Student: What chemical problem does this HMA domain-containing protein from Nocardioidaceae pose?

Tutor: The site is an exposed strand edge beside a helix, dotted with acids and amides. A binder must satisfy backbone groups and compensate polar side chains for the water it displaces. The structures and binding outcomes here are all computed predictions, not measurements.

Student: The target sequence is: MSVQFEVRIDGMTCNRCVESVTNALGDLDGVHGVEVDLNPGAVSSARVTADQQLEPRVLRSTLAKAGFSIAREP

The starting 80-residue minibinder is: SNYGKRASMFRLRGQTYPLTVESRDGRVIRAGAYLILNGDFDNRRPLSARELEELRDLIPEPFRRIYRRVLDFLRRVEAQ

Here is the predicted structure of the unmutated complex.
Amino acid sequence: MSVQFEVRIDGMTCNRCVESVTNALGDLDGVHGVEVDLNPGAVSSARVTADQQLEPRVLRSTLAKAGFSIAREP
Amino acid sequence: SNYGKRASMFRLRGQTYPLTVESRDGRVIRAGAYLILNGDFDNRRPLSARELEELRDLIPEPFRRIYRRVLDFLRRVEAQ
Repeated sequence: MSVQFEVRIDGMTCNRCVESVTNALGDLDGVHGVEVDLNPGAVSSARVTADQQLEPRVLRSTLAKAGFSIAREP
Repeated sequence: SNYGKRASMFRLRGQTYPLTVESRDGRVIRAGAYLILNGDFDNRRPLSARELEELRDLIPEPFRRIYRRVLDFLRRVEAQ
């Protein structure tokens, strides 16, 4: 059984950023697919389809290595 | 003008298929589907509309919409 969850991402400012995030998240163990939207001037998000919800620490570390941070919800 | 880009990737039978759609003012202006070669994301081959259509029944549910958008675009471009 797979799940889908959303990660909101700060620091996405370019077209190549979308592909970088997609590749970084897609390489994680248990991930079957990723969809990333880039809308200039808006908060970016990634929808991840995986075997299970991934740990926030893993998501944060993975995105940080690619140059991005997870947006905090107020 | 409102530019947007959506990128996704999904795996089928051990292979990875990136899809991209670029839009402006709600219309698709560029789109593509690819197969990743040798597990190297920088080594990818574009798929034709026919090749992409052959995957229709294997597309995971979350990716059916972007799949249709890319396929429709490729059909339009290839038909001239």

How do they meet?

Tutor: The binder's first strand pairs with that edge: Lys5, Ala7, Met9 and Arg11 make backbone hydrogen bonds to target Leu38, Val36, Val34 and His32. Binder loop residues Phe41 and Phe63 rest on target Asn23 and Gly33. Each step modifies the running best, initially this design.

Student: Is Arg11→Gln/Phe63→Met an upgrade for binding?

Tutor: No, it's a predicted downgrade. Arg11 originally hydrogen-bonds to the backbone of target Gly26, while Phe63 covers target Gly33. The variant cannot be placed reliably, so neither substitution can be singled out.

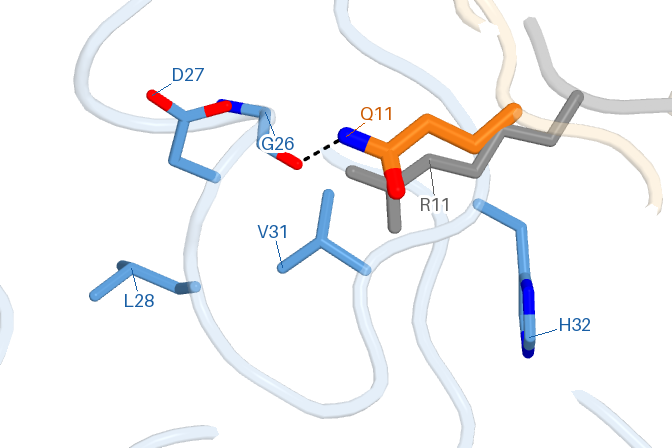
Arg11→Gln near target Gly26 and His32, with the old side chain gray, the new one orange and target residues blue. Dashes in these pictures mark polar contacts in a single prediction; the description keeps to bonds found in a majority of the models.

Student: Would Glu22→Asp hurt the binder's grip?

Tutor: Yes, it is expected to weaken binding. Glu22, on the binder's second strand, only grazes target Asn15. Aspartate may be too short, though the variant's placement is uncertain.

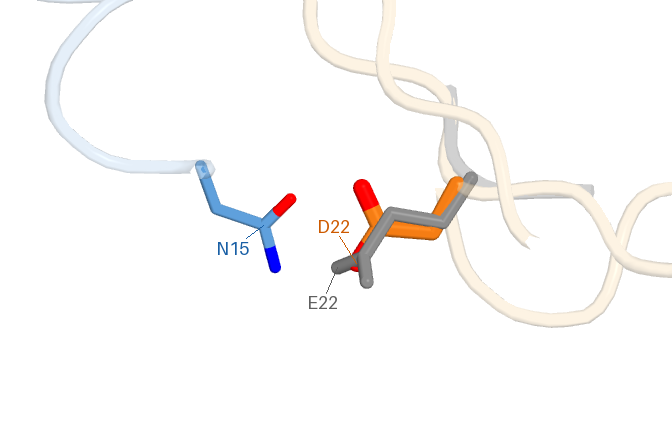
Glu22→Asp laid onto the earlier design's pose, beside target Asn15.

Student: Give me a call on Phe10→Ile/Phe63→Met: keep, cut, or indifferent?

Tutor: Cut; predicted binding worsens. First-strand Phe10 brushes target His32 and Gly33, where Phe63 also sits. Losing both rings may uncover this patch, but no dependable arrangement emerges to confirm that.

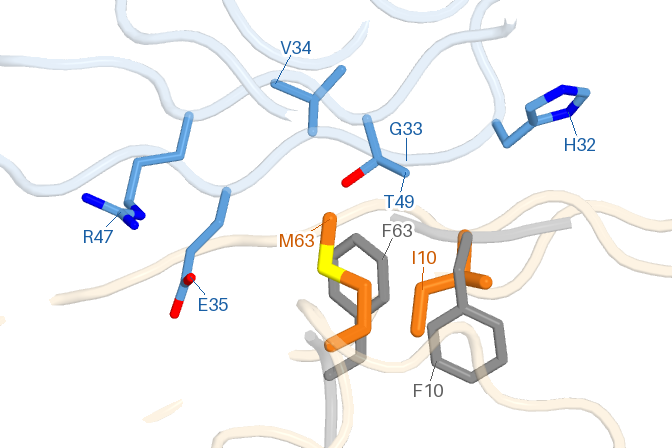
Phe10→Ile/Phe63→Met around target His32, Gly33 and Val34.

Student: Does Arg6→Leu/Arg11→Ala strengthen the hold?

Tutor: No, modelled binding gets weaker, with no clear docking. First-strand Arg6 forms salt bridges with target Glu35 and Asp37. Leucine cannot replace those, nor alanine the side-chain hydrogen bond of Arg11, so either loss could matter.

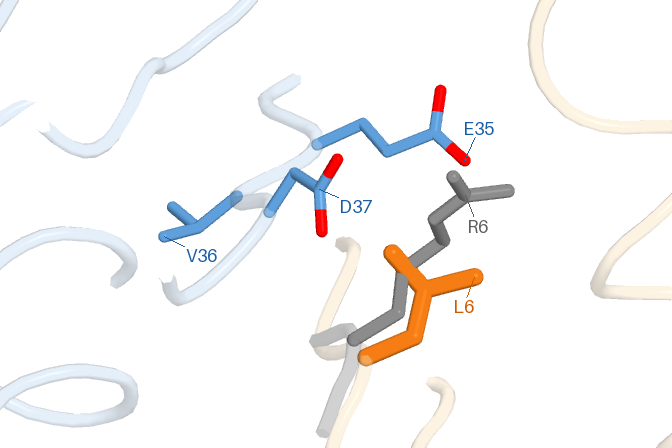
Arg6→Leu opposite target Glu35 and Asp37.

Student: Does Phe41→His improve complementarity at the interface?

Tutor: Yes, predicted binding improves, and this becomes the running best. Histidine still lies against target Asn23 and adds hydrogen bonds to it and target Asp27, so a polar ring seems to suit this helix face. Binder Pro62 also settles against target Gln4, although Arg6 loses its bridge to target Glu35 and Met9 its packing against target Gly33 and Val34.

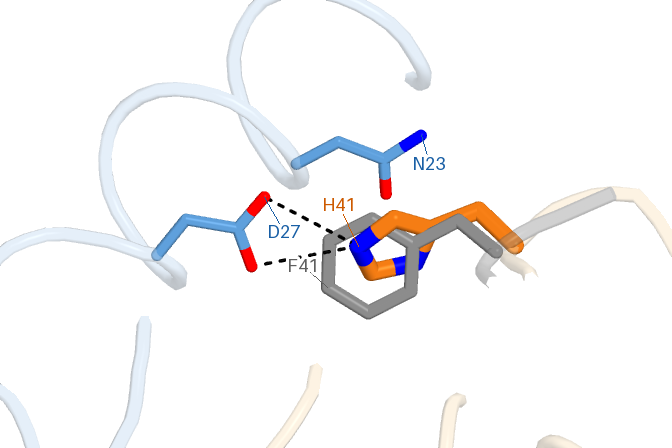
Phe41→His beside target Asn23 and Asp27.

Student: Is His41→Gln/Pro62→Thr an upgrade over the running best?

Tutor: No, it's a large predicted downgrade. It replaces the ring bonded to target Asn23 and Asp27 and the rigid loop residue against target Gln4. Both replacements are more flexible, which may contribute, but their contacts are unresolved.

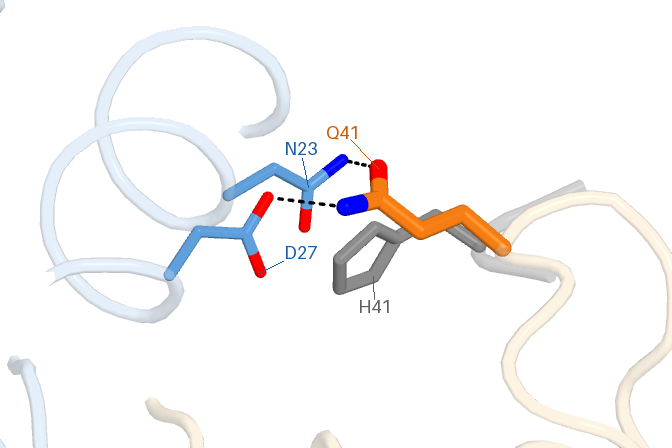
His41→Gln beside target Asn23 and Asp27.

Student: Would Ser8→Ala/Pro18→Leu hurt the grip?

Tutor: No, it is predicted to improve it, and both carry forward. First-strand Ala8 rests against target Glu35 as serine did, while second-strand Leu18 brushes target Thr22, where proline had no lasting contact. Binder Lys5 gains packing against target Val18, and Arg44 a salt bridge with target Glu19. Replacing proline restores a backbone NH and might regularize the strand, but the credit cannot be divided.

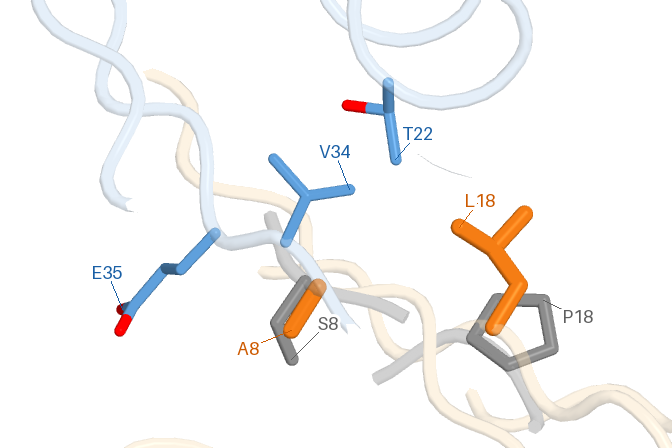
Ser8→Ala/Pro18→Leu with target Thr22, Val34 and Glu35.

Student: Keep, cut, or indifferent on Arg11→Lys/Phe63→Ile?

Tutor: Cut; computed binding worsens. Lysine preserves hydrogen bonds to the backbone of target Gly26 and Val31, but lacks the salt bridge arginine now makes with target Asp27. Isoleucine only skims the target strand, where phenylalanine covers Gly33 and Val34.

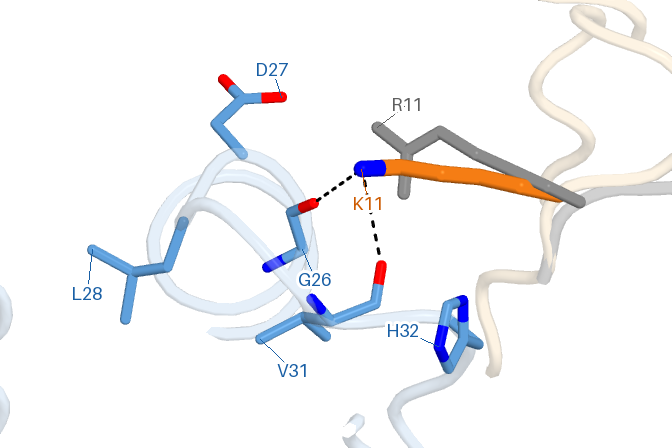
Arg11→Lys near target Gly26, Asp27 and Val31.

Student: Does Arg11→Leu/His41→Tyr strengthen binding?

Tutor: No, predicted binding gets much weaker. Leu11 retains only the backbone pairing with target His32, and Tyr41 touches target Asn23 without histidine's hydrogen bonds. Target Asp27 loses both polar partners, a plausible cause.

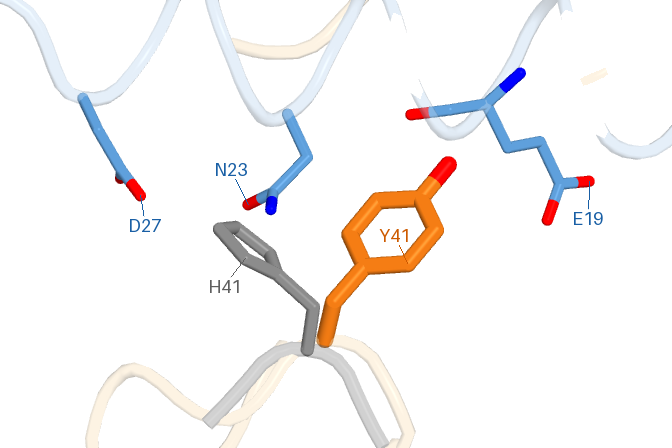
His41→Tyr among target Glu19, Asn23 and Asp27.

Student: Does Ala8→Val/Phe10→Leu improve complementarity?

Tutor: No, modelled binding worsens. Position 8 still meets target Glu35, and position 10 still grazes target His32 and Gly33. Binder Phe63 trades target Val34 for Thr49, but the contacts offer no clear explanation.

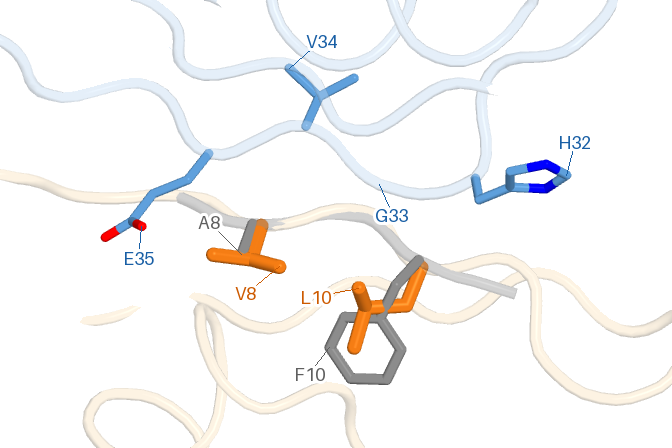
Ala8→Val/Phe10→Leu along target His32 through Glu35.

Student: Is Pro62→Tyr/Phe63→Val an upgrade?

Tutor: No, it's a steep predicted downgrade. Tyr62 leaves proline's partner, target Gln4, for Gly33, Glu35 and Thr49, while Val63 makes no lasting contact. Arg11 also loses its bridge to target Asp27. A neighboring ring apparently cannot stand in for the one at 63.

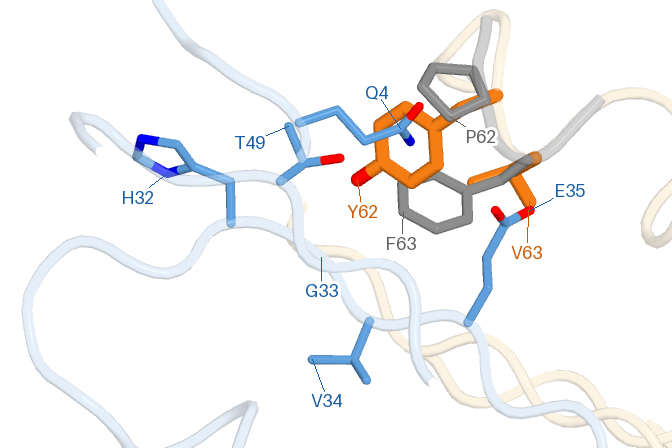
Pro62→Tyr/Phe63→Val near target Gln4, Gly33, Glu35 and Thr49.

Student: Would Ile66→Gln hurt the grip?

Tutor: Yes, binding is expected to weaken. Ile66, in the binder's second helix, lightly touches target Glu35; glutamine loses that, although binder Tyr3 gains packing against target Asn15. Such small changes explain little; perhaps isoleucine supports the binder's own fold.

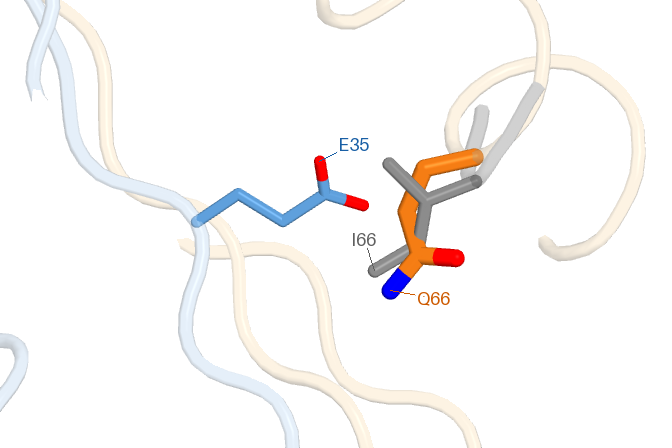
Ile66→Gln near target Glu35.

Student: What's your call on Phe63→Leu?

Tutor: Cut; predicted binding worsens, even though Tyr3 again gains packing against target Asn15. Leucine merely brushes target Val34 and Glu35, instead of covering Gly33 and Val34. Glycine leaves the backbone exposed, and a flat ring probably fits there better than a branched chain.

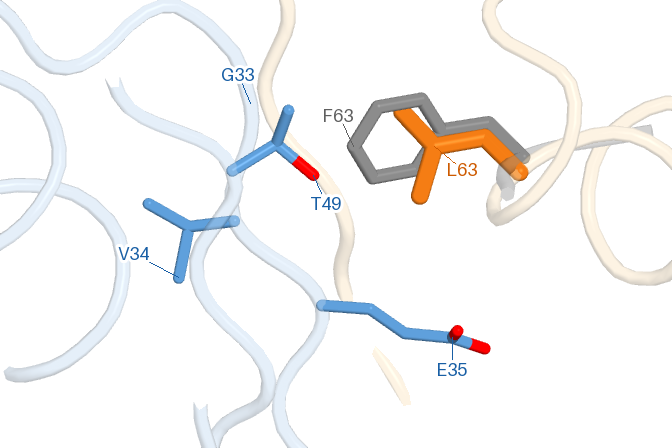
Phe63→Leu over target Gly33, Val34 and Glu35.

Student: Does Phe10→Arg strengthen the hold?

Tutor: No, computed binding gets far weaker. Arginine turns a glancing touch into packing against target His32 and a hydrogen bond to its backbone, and Tyr3 gains packing against target Asn15. These added contacts don't explain the loss; phenylalanine may matter within the binder.

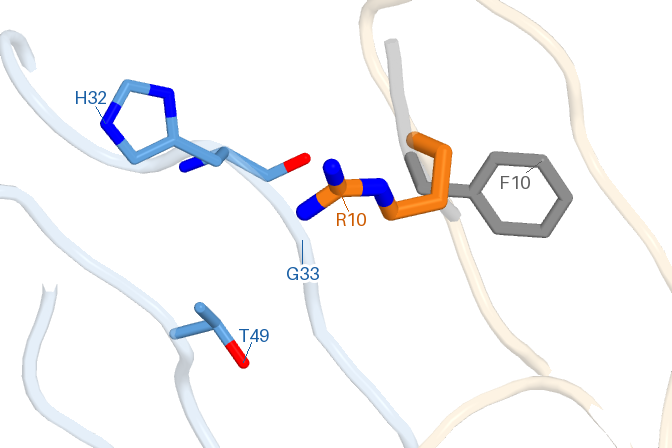
Phe10→Arg near target His32, Gly33 and Thr49.

Student: Does Gly4→Ala/Glu22→Leu improve complementarity?

Tutor: No, predicted binding worsens. First-strand position 4 skims target Leu38 either way, but leucine cannot make the hydrogen bond Glu22 now forms with target Asn15. Tyr3 loses its bond to that amide too, and Pro62 its packing against target Gln4.

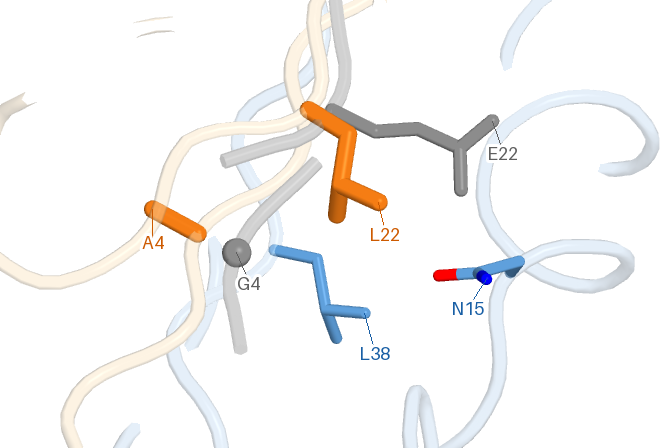
Gly4→Ala/Glu22→Leu with target Asn15 and Leu38.

Student: Is Glu22→Tyr an upgrade?

Tutor: No, it's a modelled downgrade. Tyrosine leans on target Asn15 without glutamate's hydrogen bond, and Tyr3's bond there also disappears. The ring's packing seemingly fails to compensate.

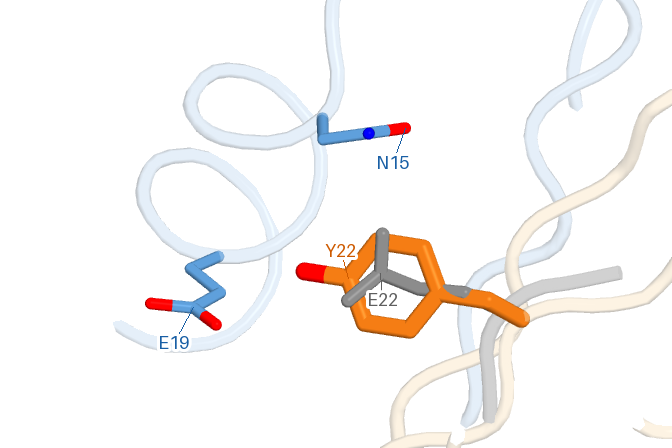
Glu22→Tyr beside target Asn15 and Glu19.

Student: Would Met9→Phe/Ile66→Lys hurt the grip?

Tutor: Yes, it is predicted to weaken binding greatly. Phe9 keeps the backbone pairing and touches target Thr22 and Gly26, but loses Asn23. Lys66 gains a salt bridge with target Glu35, while hydrogen bonds from Tyr3 to target Asn15 and Arg11 to target Val31 vanish. The rigid ring may fit the helix poorly, or losing Ile66 may unsettle the binder.

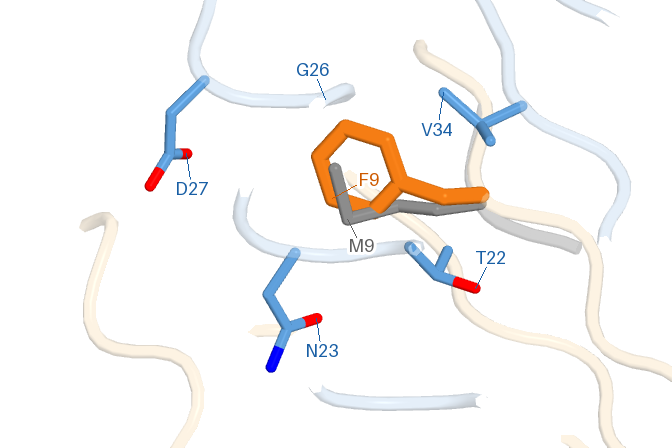
Met9→Phe against target Thr22, Asn23 and Gly26.

Student: Keep, cut, or indifferent on Glu22→Thr/Ile66→His?

Tutor: Cut; computed binding worsens sharply. Threonine no longer reaches target Asn15, and histidine grazes target Glu35 much as isoleucine does. Both positions have suffered from single substitutions, so both may contribute.

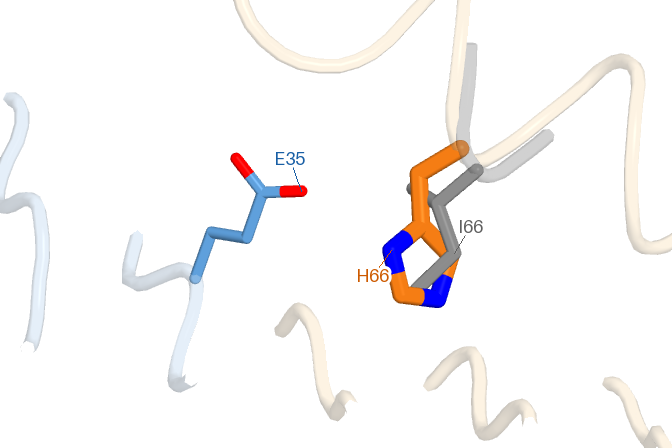
Ile66→His near target Glu35.

Student: Does Lys5→Ala/Phe63→Tyr strengthen the hold?

Tutor: Yes, it greatly strengthens predicted binding, and both are kept. Tyr63 covers target Gly33 and Glu35 and hydrogen-bonds to the Val34 backbone, presumably through its hydroxyl. Ala5 keeps the backbone pairing and packing against target Asn15 and Leu38, but gives up lysine's Asn15 hydrogen bond, Val18 contact and Glu19 salt bridge. Binder Glu22 gains packing against target Asn15, while Tyr3's bond there and Pro62's contact with target Gln4 go. The added hydroxyl is an appealing explanation, but neither substitution appears alone.

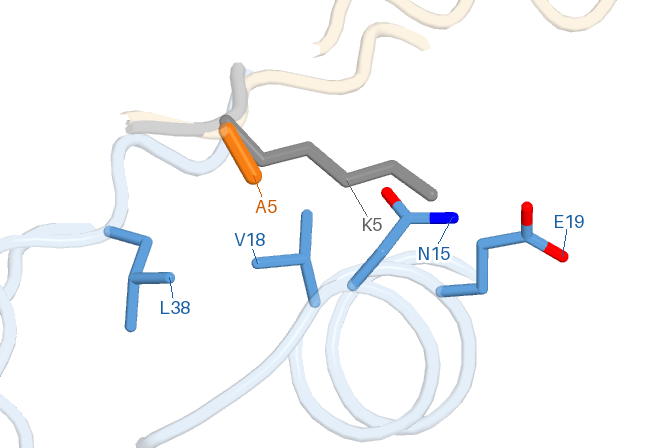
Lys5→Ala among target Asn15, Val18, Glu19 and Leu38.

Student: Which design is best overall?

Tutor: That one, predicted to bind far better than the start. It carries Lys5→Ala/Ser8→Ala/Pro18→Leu/Phe41→His/Phe63→Tyr, and its modelled interface is confident.

Its sequence is: SNYGARAAMFRLRGQTYLLTVESRDGRVIRAGAYLILNGDHDNRRPLSARELEELRDLIPEPYRRIYRRVLDFLRRVEAQ

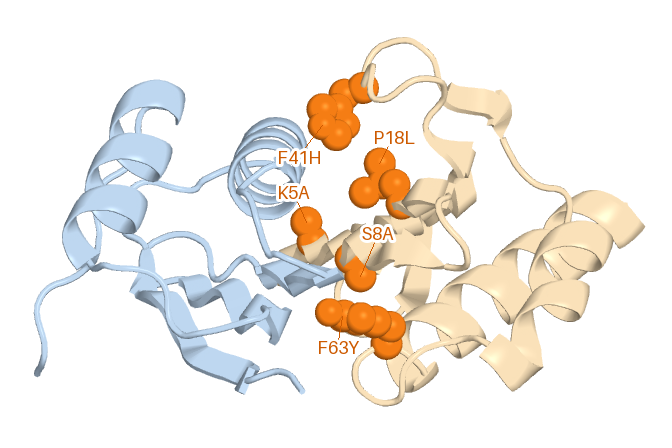
The final complex, with the target pale blue, the binder pale orange and side chains differing from the start as orange spheres.

Student: So what does this target want from a binder?

Tutor: The predictions favor a strand paired to the target's edge through binder positions 5, 7, 9 and 11. Small alanines serve at 5, 7 and 8, flexible Met9 lies against the target helix, and Arg11 donates hydrogen bonds to the target backbone. Binder Arg6 and Arg44 meet the target acids Asp37 and Glu19.

Around that strand, they favor a compact polar ring at 41 for target Asn23 and Asp27, glutamate at 22 beside target Asn15, and an aromatic ring at 63 over target Gly33, best as tyrosine alongside Ala5. They disfavor aliphatic side chains at 63, removing the polar partners of target Asp27, and replacing binder Phe10 or Ile66, however little those two touch the target.